# Substitutions in a minibinder against CyaY

The target was the iron-sulfur cluster assembly protein CyaY.

Target sequence: MKINESDFNHLVDATLEWVENYLDERDVDIDYETSAGILTLEFENGSKLIINRQAPVSQLWLAARSGGFHFDYDDEQKQWRWDKDGTTFCHILNQVCLEQGAFSSSDIDFCQE

Starting binder sequence: QPQYDPEAYREFKIVAKQVRDLYRELGLPVPEEEKEWLRRMAEKLFGPGRDYDELIEKLLAEQ

Backbone model:
Amino acid sequence: MKINESDFNHLVDATLEWVENYLDERDVDIDYETSAGILTLEFENGSKLIINRQAPVSQLWLAARSGGFHFDYDDEQKQWRWDKDGTTFCHILNQVCLEQGAFSSSDIDFCQE
Amino acid sequence: QPQYDPEAYREFKIVAKQVRDLYRELGLPVPEEEKEWLRRMAEKLFGPGRDYDELIEKLLAEQ
Repeated sequence: MKINESDFNHLVDATLEWVENYLDERDVDIDYETSAGILTLEFENGSKLIINRQAPVSQLWLAARSGGFHFDYDDEQKQWRWDKDGTTFCHILNQVCLEQGAFSSSDIDFCQE
Repeated sequence: QPQYDPEAYREFKIVAKQVRDLYRELGLPVPEEEKEWLRRMAEKLFGPGRDYDELIEKLLAEQ
């Protein structure tokens, strides 16, 4: 069943806000900017990743140096899941941040509050 | 004559241009994995069993 566009946009907005709040609450050297509903993270080394949405296909989208990750919303478990193998958004975001920002898992874990 | 449903074609163009623009902002070529994702989306919108590579390359190269 396809979620309607309004619910999709609310879920994406909540996800972006959650990422921003996580970064604000941690002493991590990651700059971010949200403009027109697109969240850009910039690491100290100057590399970036972008968290966006693709409304025509109802997907959350993470574009990183290592590749693009597209997520479908799992309404049963209330999680975004990578459309390739079901890995959750928080897990993929951890991987990208560790890779691009040279952080350790003790510094960042979006899967824990 | 167009071989695609006009609304589905419009949606695919939006998605492909988003991919193009985002990787241009990142300063990176579009990864092969992302092109594979576009192929899967084209199959979803237009049907399996067709070759979408020419369409994808055209849309990614547009200004």

Every structure and outcome described here was predicted by a computational model, and none was verified by measurement.

## Trp37Tyr

The first variant replaced Trp37, on the binder's second helix, with tyrosine. The tryptophan lay against the target's Gln54, Val57 and His70 and hydrogen-bonded to Gln59 and Asp83.

The modeled complex suggested that Trp37Tyr left binding about unchanged, so the starting design remained the baseline. Tyrosine kept the bond to Gln59 and the contact with His70, which may have been enough to stand in for the larger ring.

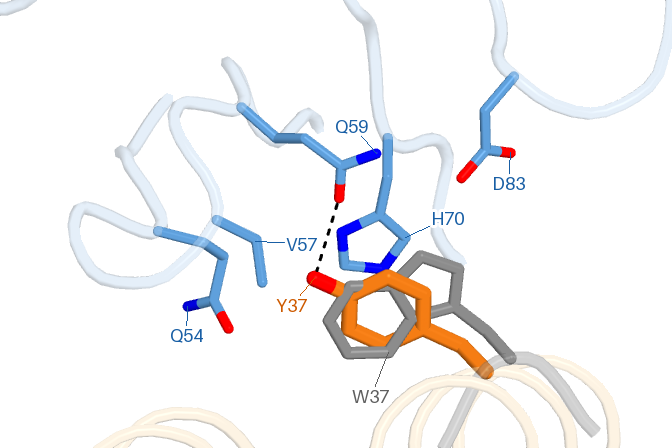
Trp37Tyr, with the old side chain in gray, the new one in orange, and target residues Gln54, Val57, Gln59, His70 and Asp83 in blue. Each close-up shows one of several predicted models, with close polar atoms joined by dashes; the discussion ignores those that don't recur across predictions.

## Glu34Leu

On the same helix, Glu34 hydrogen-bonded to the target's Trp61 and His70. This variant put leucine in its place.

The predicted affinity with Glu34Leu trailed that of the baseline. The leucine could not be placed reliably, but its side chain cannot form hydrogen bonds, a plausible reason for the loss.

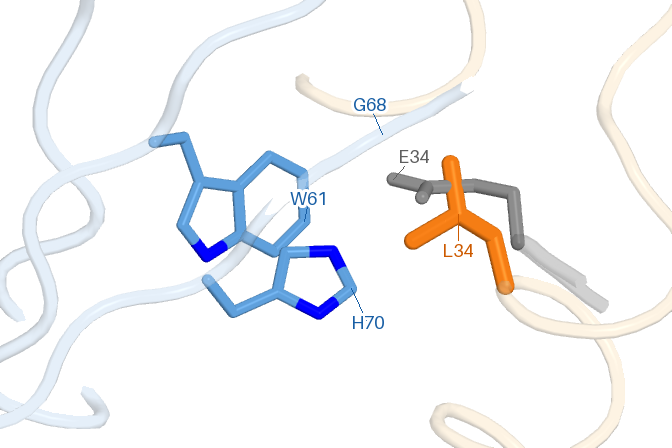
Glu34Leu beside target residues Trp61, Gly68 and His70.

## Gln18Asn

Gln18, on the binder's first helix, hydrogen-bonded to the backbone of target Arg53 and rested against Gln54. Asparagine shortened the side chain by one carbon.

For Gln18Asn, the computed consequence was much better binding, and this variant became the baseline. Asn18 bonded to Gln54 instead, suggesting that the shorter amide suited the spacing here. Contacts also shifted elsewhere: target Trp61 gained binder Val15 and Trp37 as neighbors while losing Leu22 and its bond to Glu34.

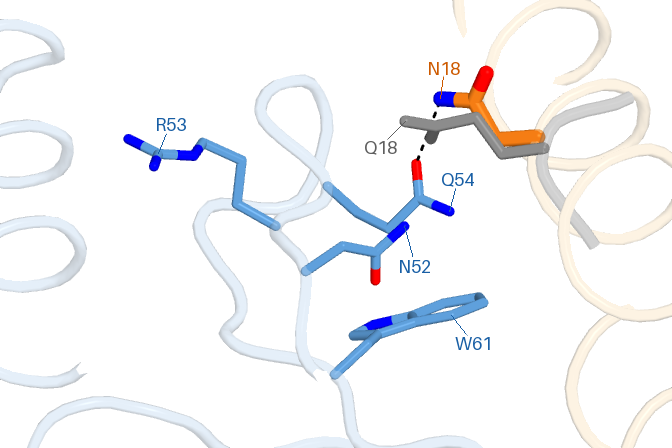
Gln18Asn with target residues Asn52, Arg53, Gln54 and Trp61.

## Glu11Lys

Earlier in the first helix, Glu11 leaned on Pro56 in a target loop. Substituting lysine reversed its charge.

With Glu11Lys, predicted binding stayed roughly put, and the substitution was set aside. Lysine touched Pro56 too. Both side chains have a stretch of carbon that can lie against proline, so the charge at the tip probably mattered little.

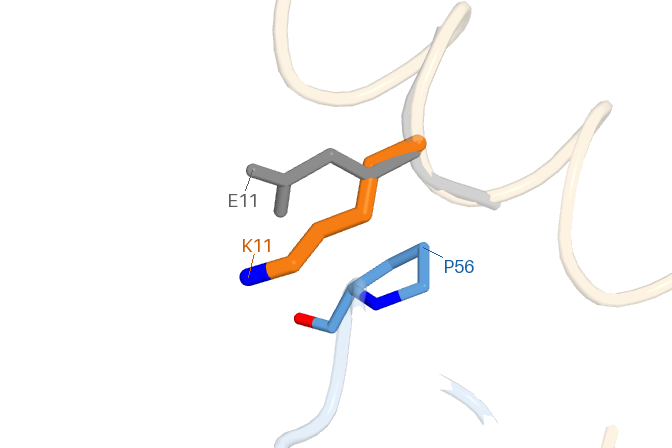
Glu11Lys next to the target's Pro56.

## Pro31Ser

Serine replaced Pro31, which sat in the loop between the binder's first two helices and only grazed target Gly67.

Compared with the baseline, Pro31Ser was predicted to reduce affinity. Serine found no lasting partner, and first-helix contacts rearranged, with binder Tyr23 leaving target Ala63 and binder Leu26 leaving target Leu49. Proline's rigidity may have helped hold the helices in position.

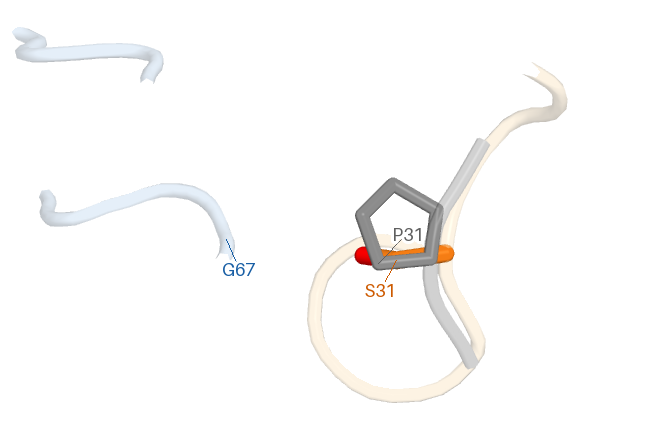
Pro31Ser near the target's Gly67.

## Leu26Arg

Leu26, late in the first helix, nestled against the target's Lys48, Leu49, Ile50 and Ala63. Here it became arginine.

Modeling suggested that Leu26Arg greatly loosened binding relative to the baseline. The arginine's position was uncertain, but a positive charge would likely be unwelcome on a largely hydrophobic patch beside a lysine.

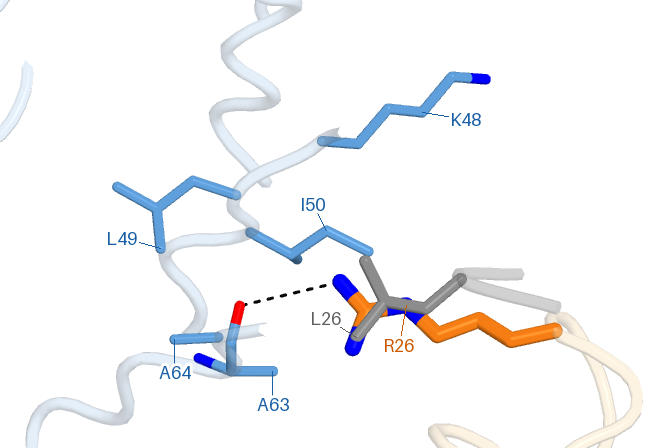
Leu26Arg with target residues Lys48, Leu49, Ile50, Ala63 and Ala64.

## Glu34Gly + Met41Trp

Two second-helix residues changed together. Glu34, which hydrogen-bonded to target His70, became glycine, and Met41, which touched target Val57, became tryptophan.

The pair's predicted affinity fell far short of the baseline's. Trp41 still reached Val57, but Gly34 made no stable contact, and binder Ile14 slipped off target Pro56. Glycine removed a hydrogen bond and may have weakened the helix, although neither substitution was tested alone.

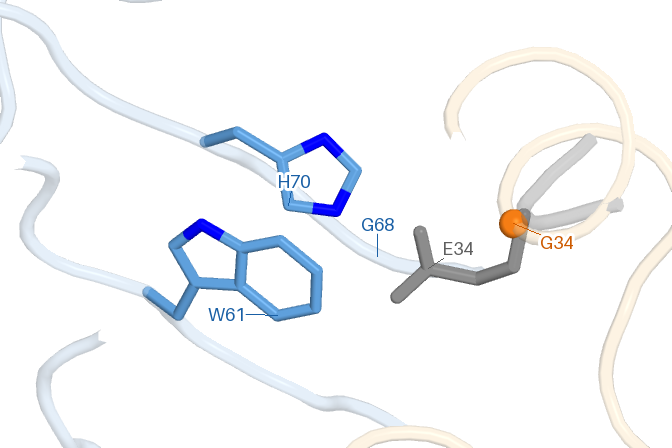
The Glu34Gly substitution with target residues Trp61, Gly68 and His70.

## Trp37His

In the baseline, binder Trp37 touched the target's Val57, Trp61 and His70 and hydrogen-bonded to His70 and Asp83. This variant exchanged it for histidine.

The modeled result of Trp37His was weaker binding. Histidine retained only the packing against His70. Its small, polar ring probably covered this surface less well than tryptophan or tyrosine did.

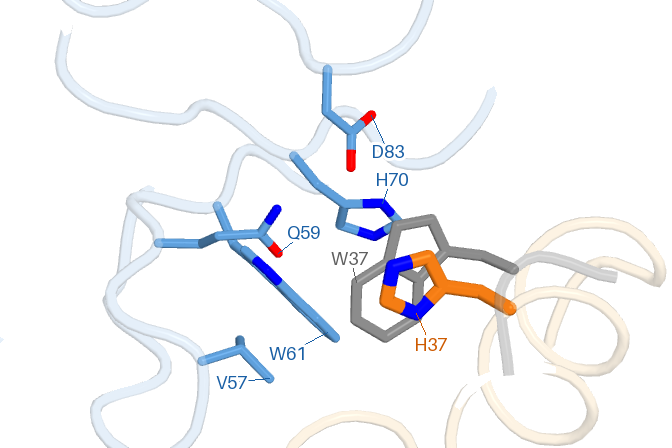
Trp37His among target residues Val57, Gln59, Trp61, His70 and Asp83.

## Glu34Asp

Changing binder Glu34 to aspartate kept the acidic group that bonded to target His70, but on a shorter arm.

Predicted binding went down with Glu34Asp. Asp34 still bonded to His70, yet binder Trp37 lost its own bond to that residue, and binder Val15 left target Trp61. Making the same bond with less reach may have pulled the surrounding interface out of alignment.

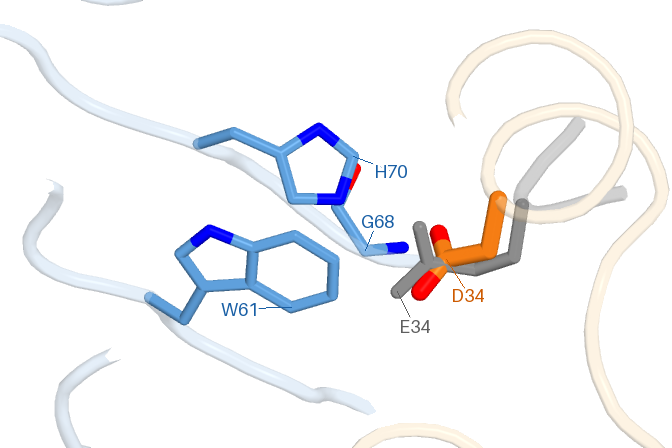
Glu34Asp facing target residues Trp61, Gly68 and His70.

## Trp37Phe

Phenylalanine at binder position 37 removed the ring nitrogen available for tryptophan's hydrogen bonds with target His70 and Asp83.

Trp37Phe was predicted to roughly preserve affinity, and the baseline kept its tryptophan. Phe37 made neither bond but covered the same target residues: Val57, Trp61 and His70. A sizable aromatic face therefore seemed more important here than hydrogen bonding.

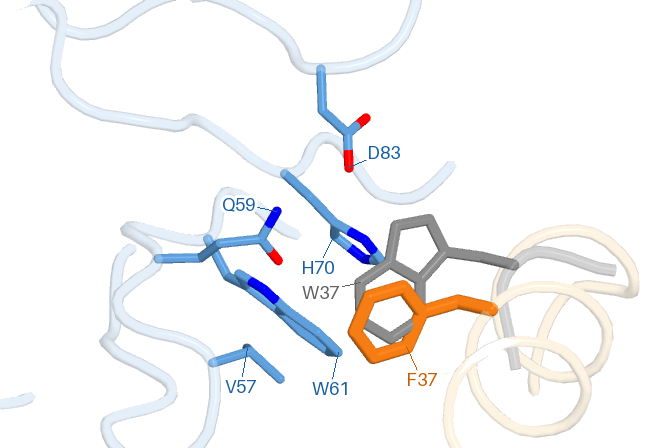
Trp37Phe with target residues Val57, Gln59, Trp61, His70 and Asp83.

## Tyr23Met + Leu59Phe

Binder Tyr23 touched target Ala63 and hydrogen-bonded to the backbone of Gly68. It became methionine, while Leu59, on the third helix and without a regular target contact, became phenylalanine.

The modeled complex pointed to looser binding than the baseline's. Met23 merely brushed Gly68, and Phe59 did not engage the target. Losing the tyrosine's ring and hydroxyl was a plausible cause, but an effect of Phe59 on the fold could not be excluded.

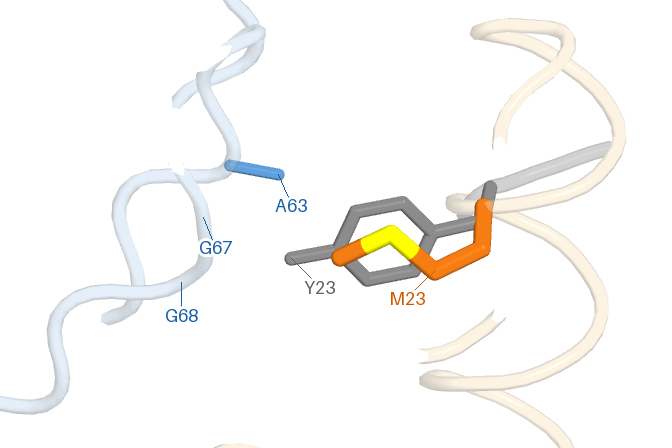
The Tyr23Met substitution with target residues Ala63, Gly67 and Gly68.

## Glu34Trp

This variant swapped binder Glu34, the hydrogen-bond partner of target His70, for tryptophan.

The affinity computed for Glu34Trp lagged far behind the baseline's. The new ring spread across the target's Trp61, Ala63, Gly68 and His70, but the hydrogen bond disappeared, as did the contact between binder Ile14 and target Pro56. Extra packing apparently could not replace a well-placed acidic group, and the bulk may have shifted the binder.

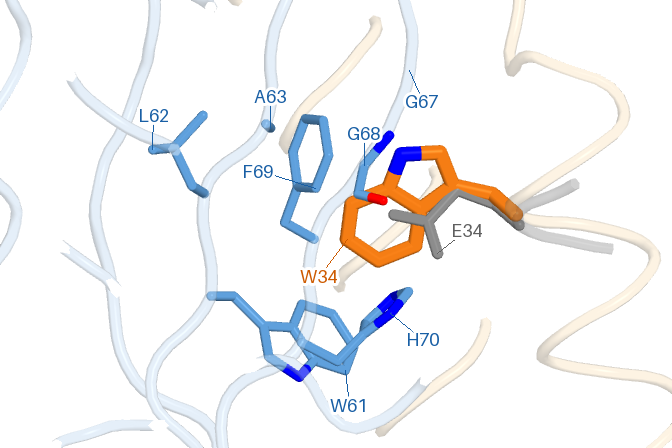
Glu34Trp with nearby target residues, including Trp61, Ala63, Gly68 and His70.

## Leu22Thr

Leu22, on the first helix, lay against Ile50 and Ala63 in the target's strands. It was replaced by threonine, which is smaller and carries a hydroxyl.

The predicted consequence of Leu22Thr was improved binding, and it joined Asn18 in the baseline. Thr22 touched the target's Ile50 and Trp61 and hydrogen-bonded to Asn52, while the backbone of binder Val15 gained a bond to target Gln54. Threonine probably suited this mixed surface by offering both a methyl group for packing and a polar partner for Asn52.

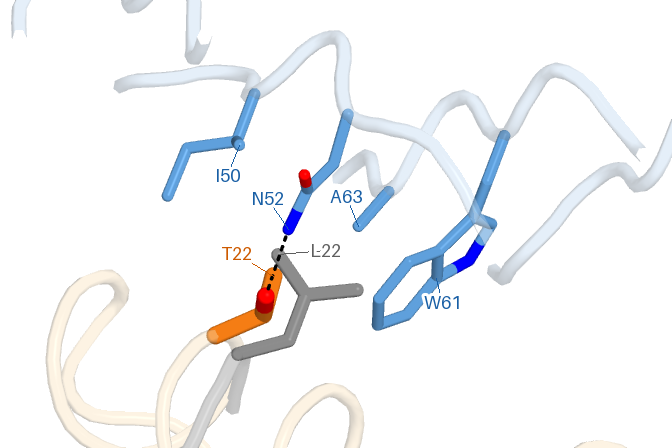
Leu22Thr with target residues Ile50, Asn52, Trp61 and Ala63.

## Glu34His + Trp37His

Binder Glu34 now touched target Trp61 and bonded to His70, while binder Trp37 lay against the target's Gln54, Val57 and His70 and bonded to Gln59. Both became histidine.

With this pair, modeled binding dropped sharply. The histidines kept the bonds to His70 and Gln59, so the contacts explained little, beyond a lost bond between binder Val15 and target Gln54. Trp37His had been unfavorable on the previous baseline, but its share of this loss was unknown.

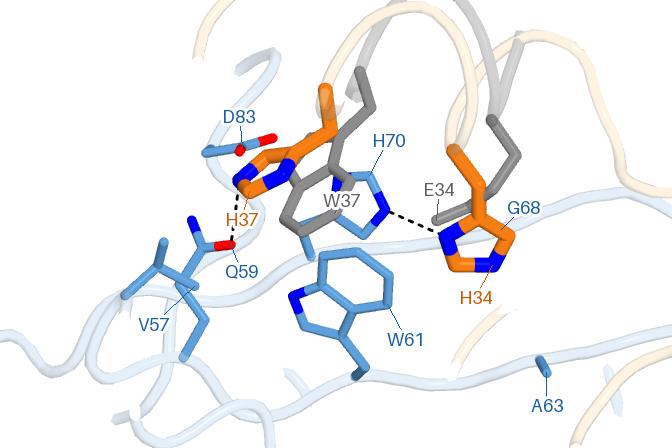
Glu34His + Trp37His with target residues including Val57, Gln59, Trp61 and His70.

## Trp37Arg

Arginine took the place of binder Trp37, whose ring covered the target's Gln54, Val57 and His70.

Against the baseline, Trp37Arg was predicted to lower affinity. Arg37 stayed on His70 and formed a salt bridge with target Asp83, but gave up Gln54, Val57 and the bond to Gln59. The charge pair seemingly did not repay the loss of the aromatic ring.

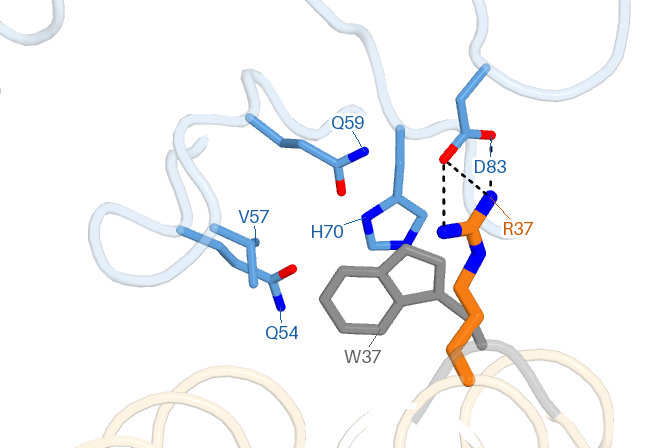
Trp37Arg among target residues Gln54, Val57, Gln59, His70 and Asp83.

## Glu11Asn

Binder Glu11, still resting on target Pro56, was changed to the shorter, neutral asparagine.

The model suggested that Glu11Asn made little difference to binding, and the baseline stood. Asn11 kept the Pro56 contact, again implying a tolerant position. Binder Tyr23 lost touch with target Ala63 at no evident cost.

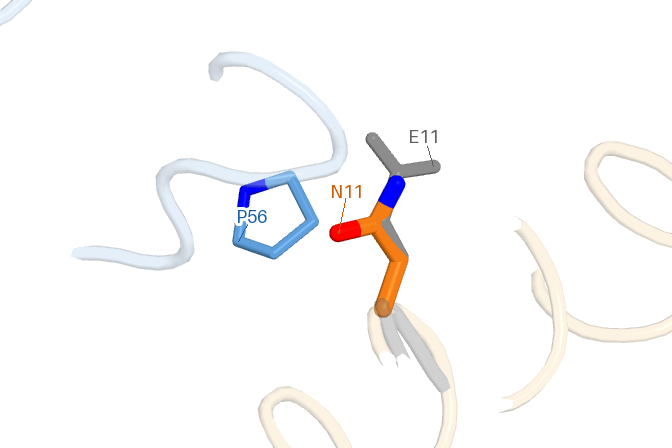
Glu11Asn beside the target's Pro56.

## Glu11Lys + Phe46Leu

This variant combined lysine at binder position 11, next to target Pro56, with leucine in place of Phe46, a second-helix residue that had no consistent target contact.

The predicted affinity of Glu11Lys + Phe46Leu exceeded the baseline's, and both were kept. Lys11 stayed on Pro56 and Leu46 remained off the target, but its neighbor Leu45 now reached target Val57. Since Glu11Lys alone had been neutral on an earlier baseline, repacking around Leu46 was a reasonable explanation, though Phe46Leu was never tested by itself.

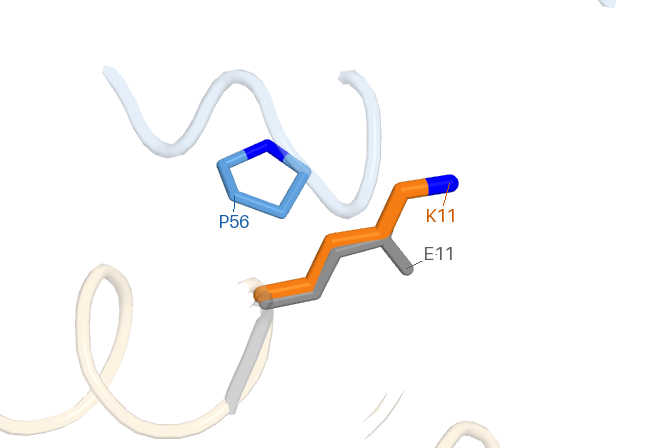
The Glu11Lys substitution against the target's Pro56.

## What CyaY wants from a binder

The best design carried Glu11Lys + Gln18Asn + Leu22Thr + Phe46Leu and was predicted to bind far better than the starting one, with a confidently modeled interface.

Final binder sequence: QPQYDPEAYRKFKIVAKNVRDTYRELGLPVPEEEKEWLRRMAEKLLGPGRDYDELIEKLLAEQ

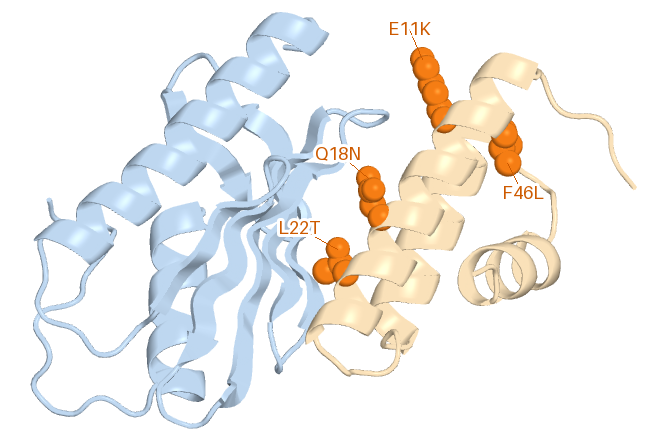
The final complex, with the target in pale blue, the binder in pale orange and the side chains that differ from the start as orange spheres.

On the binder's first helix, the predictions favored short polar side chains facing polar partners: Asn18 for target Gln54, and Thr22 for target Asn52. Hydrophobic packing surrounded them, with binder Ile14 and Val15 on target Pro56, binder Val19 and Tyr23 on target Trp61, and binder Leu26 on the patch around target Ile50. Position 11 accepted negative, neutral and positive side chains.

On the second helix, they favored glutamate at 34, bonded to target His70, over every replacement tried. Position 37 called for a large aromatic ring, with tyrosine and phenylalanine each about matching tryptophan. Binder Met41 and Leu45 covered target Val57, the latter once Lys11 and Leu46 were both present.

The predictions argued against arginine at 26, histidine or arginine at 37, and shorter or hydrophobic side chains at 34. They also favored keeping the loop's Pro31, even though it hardly touched the target.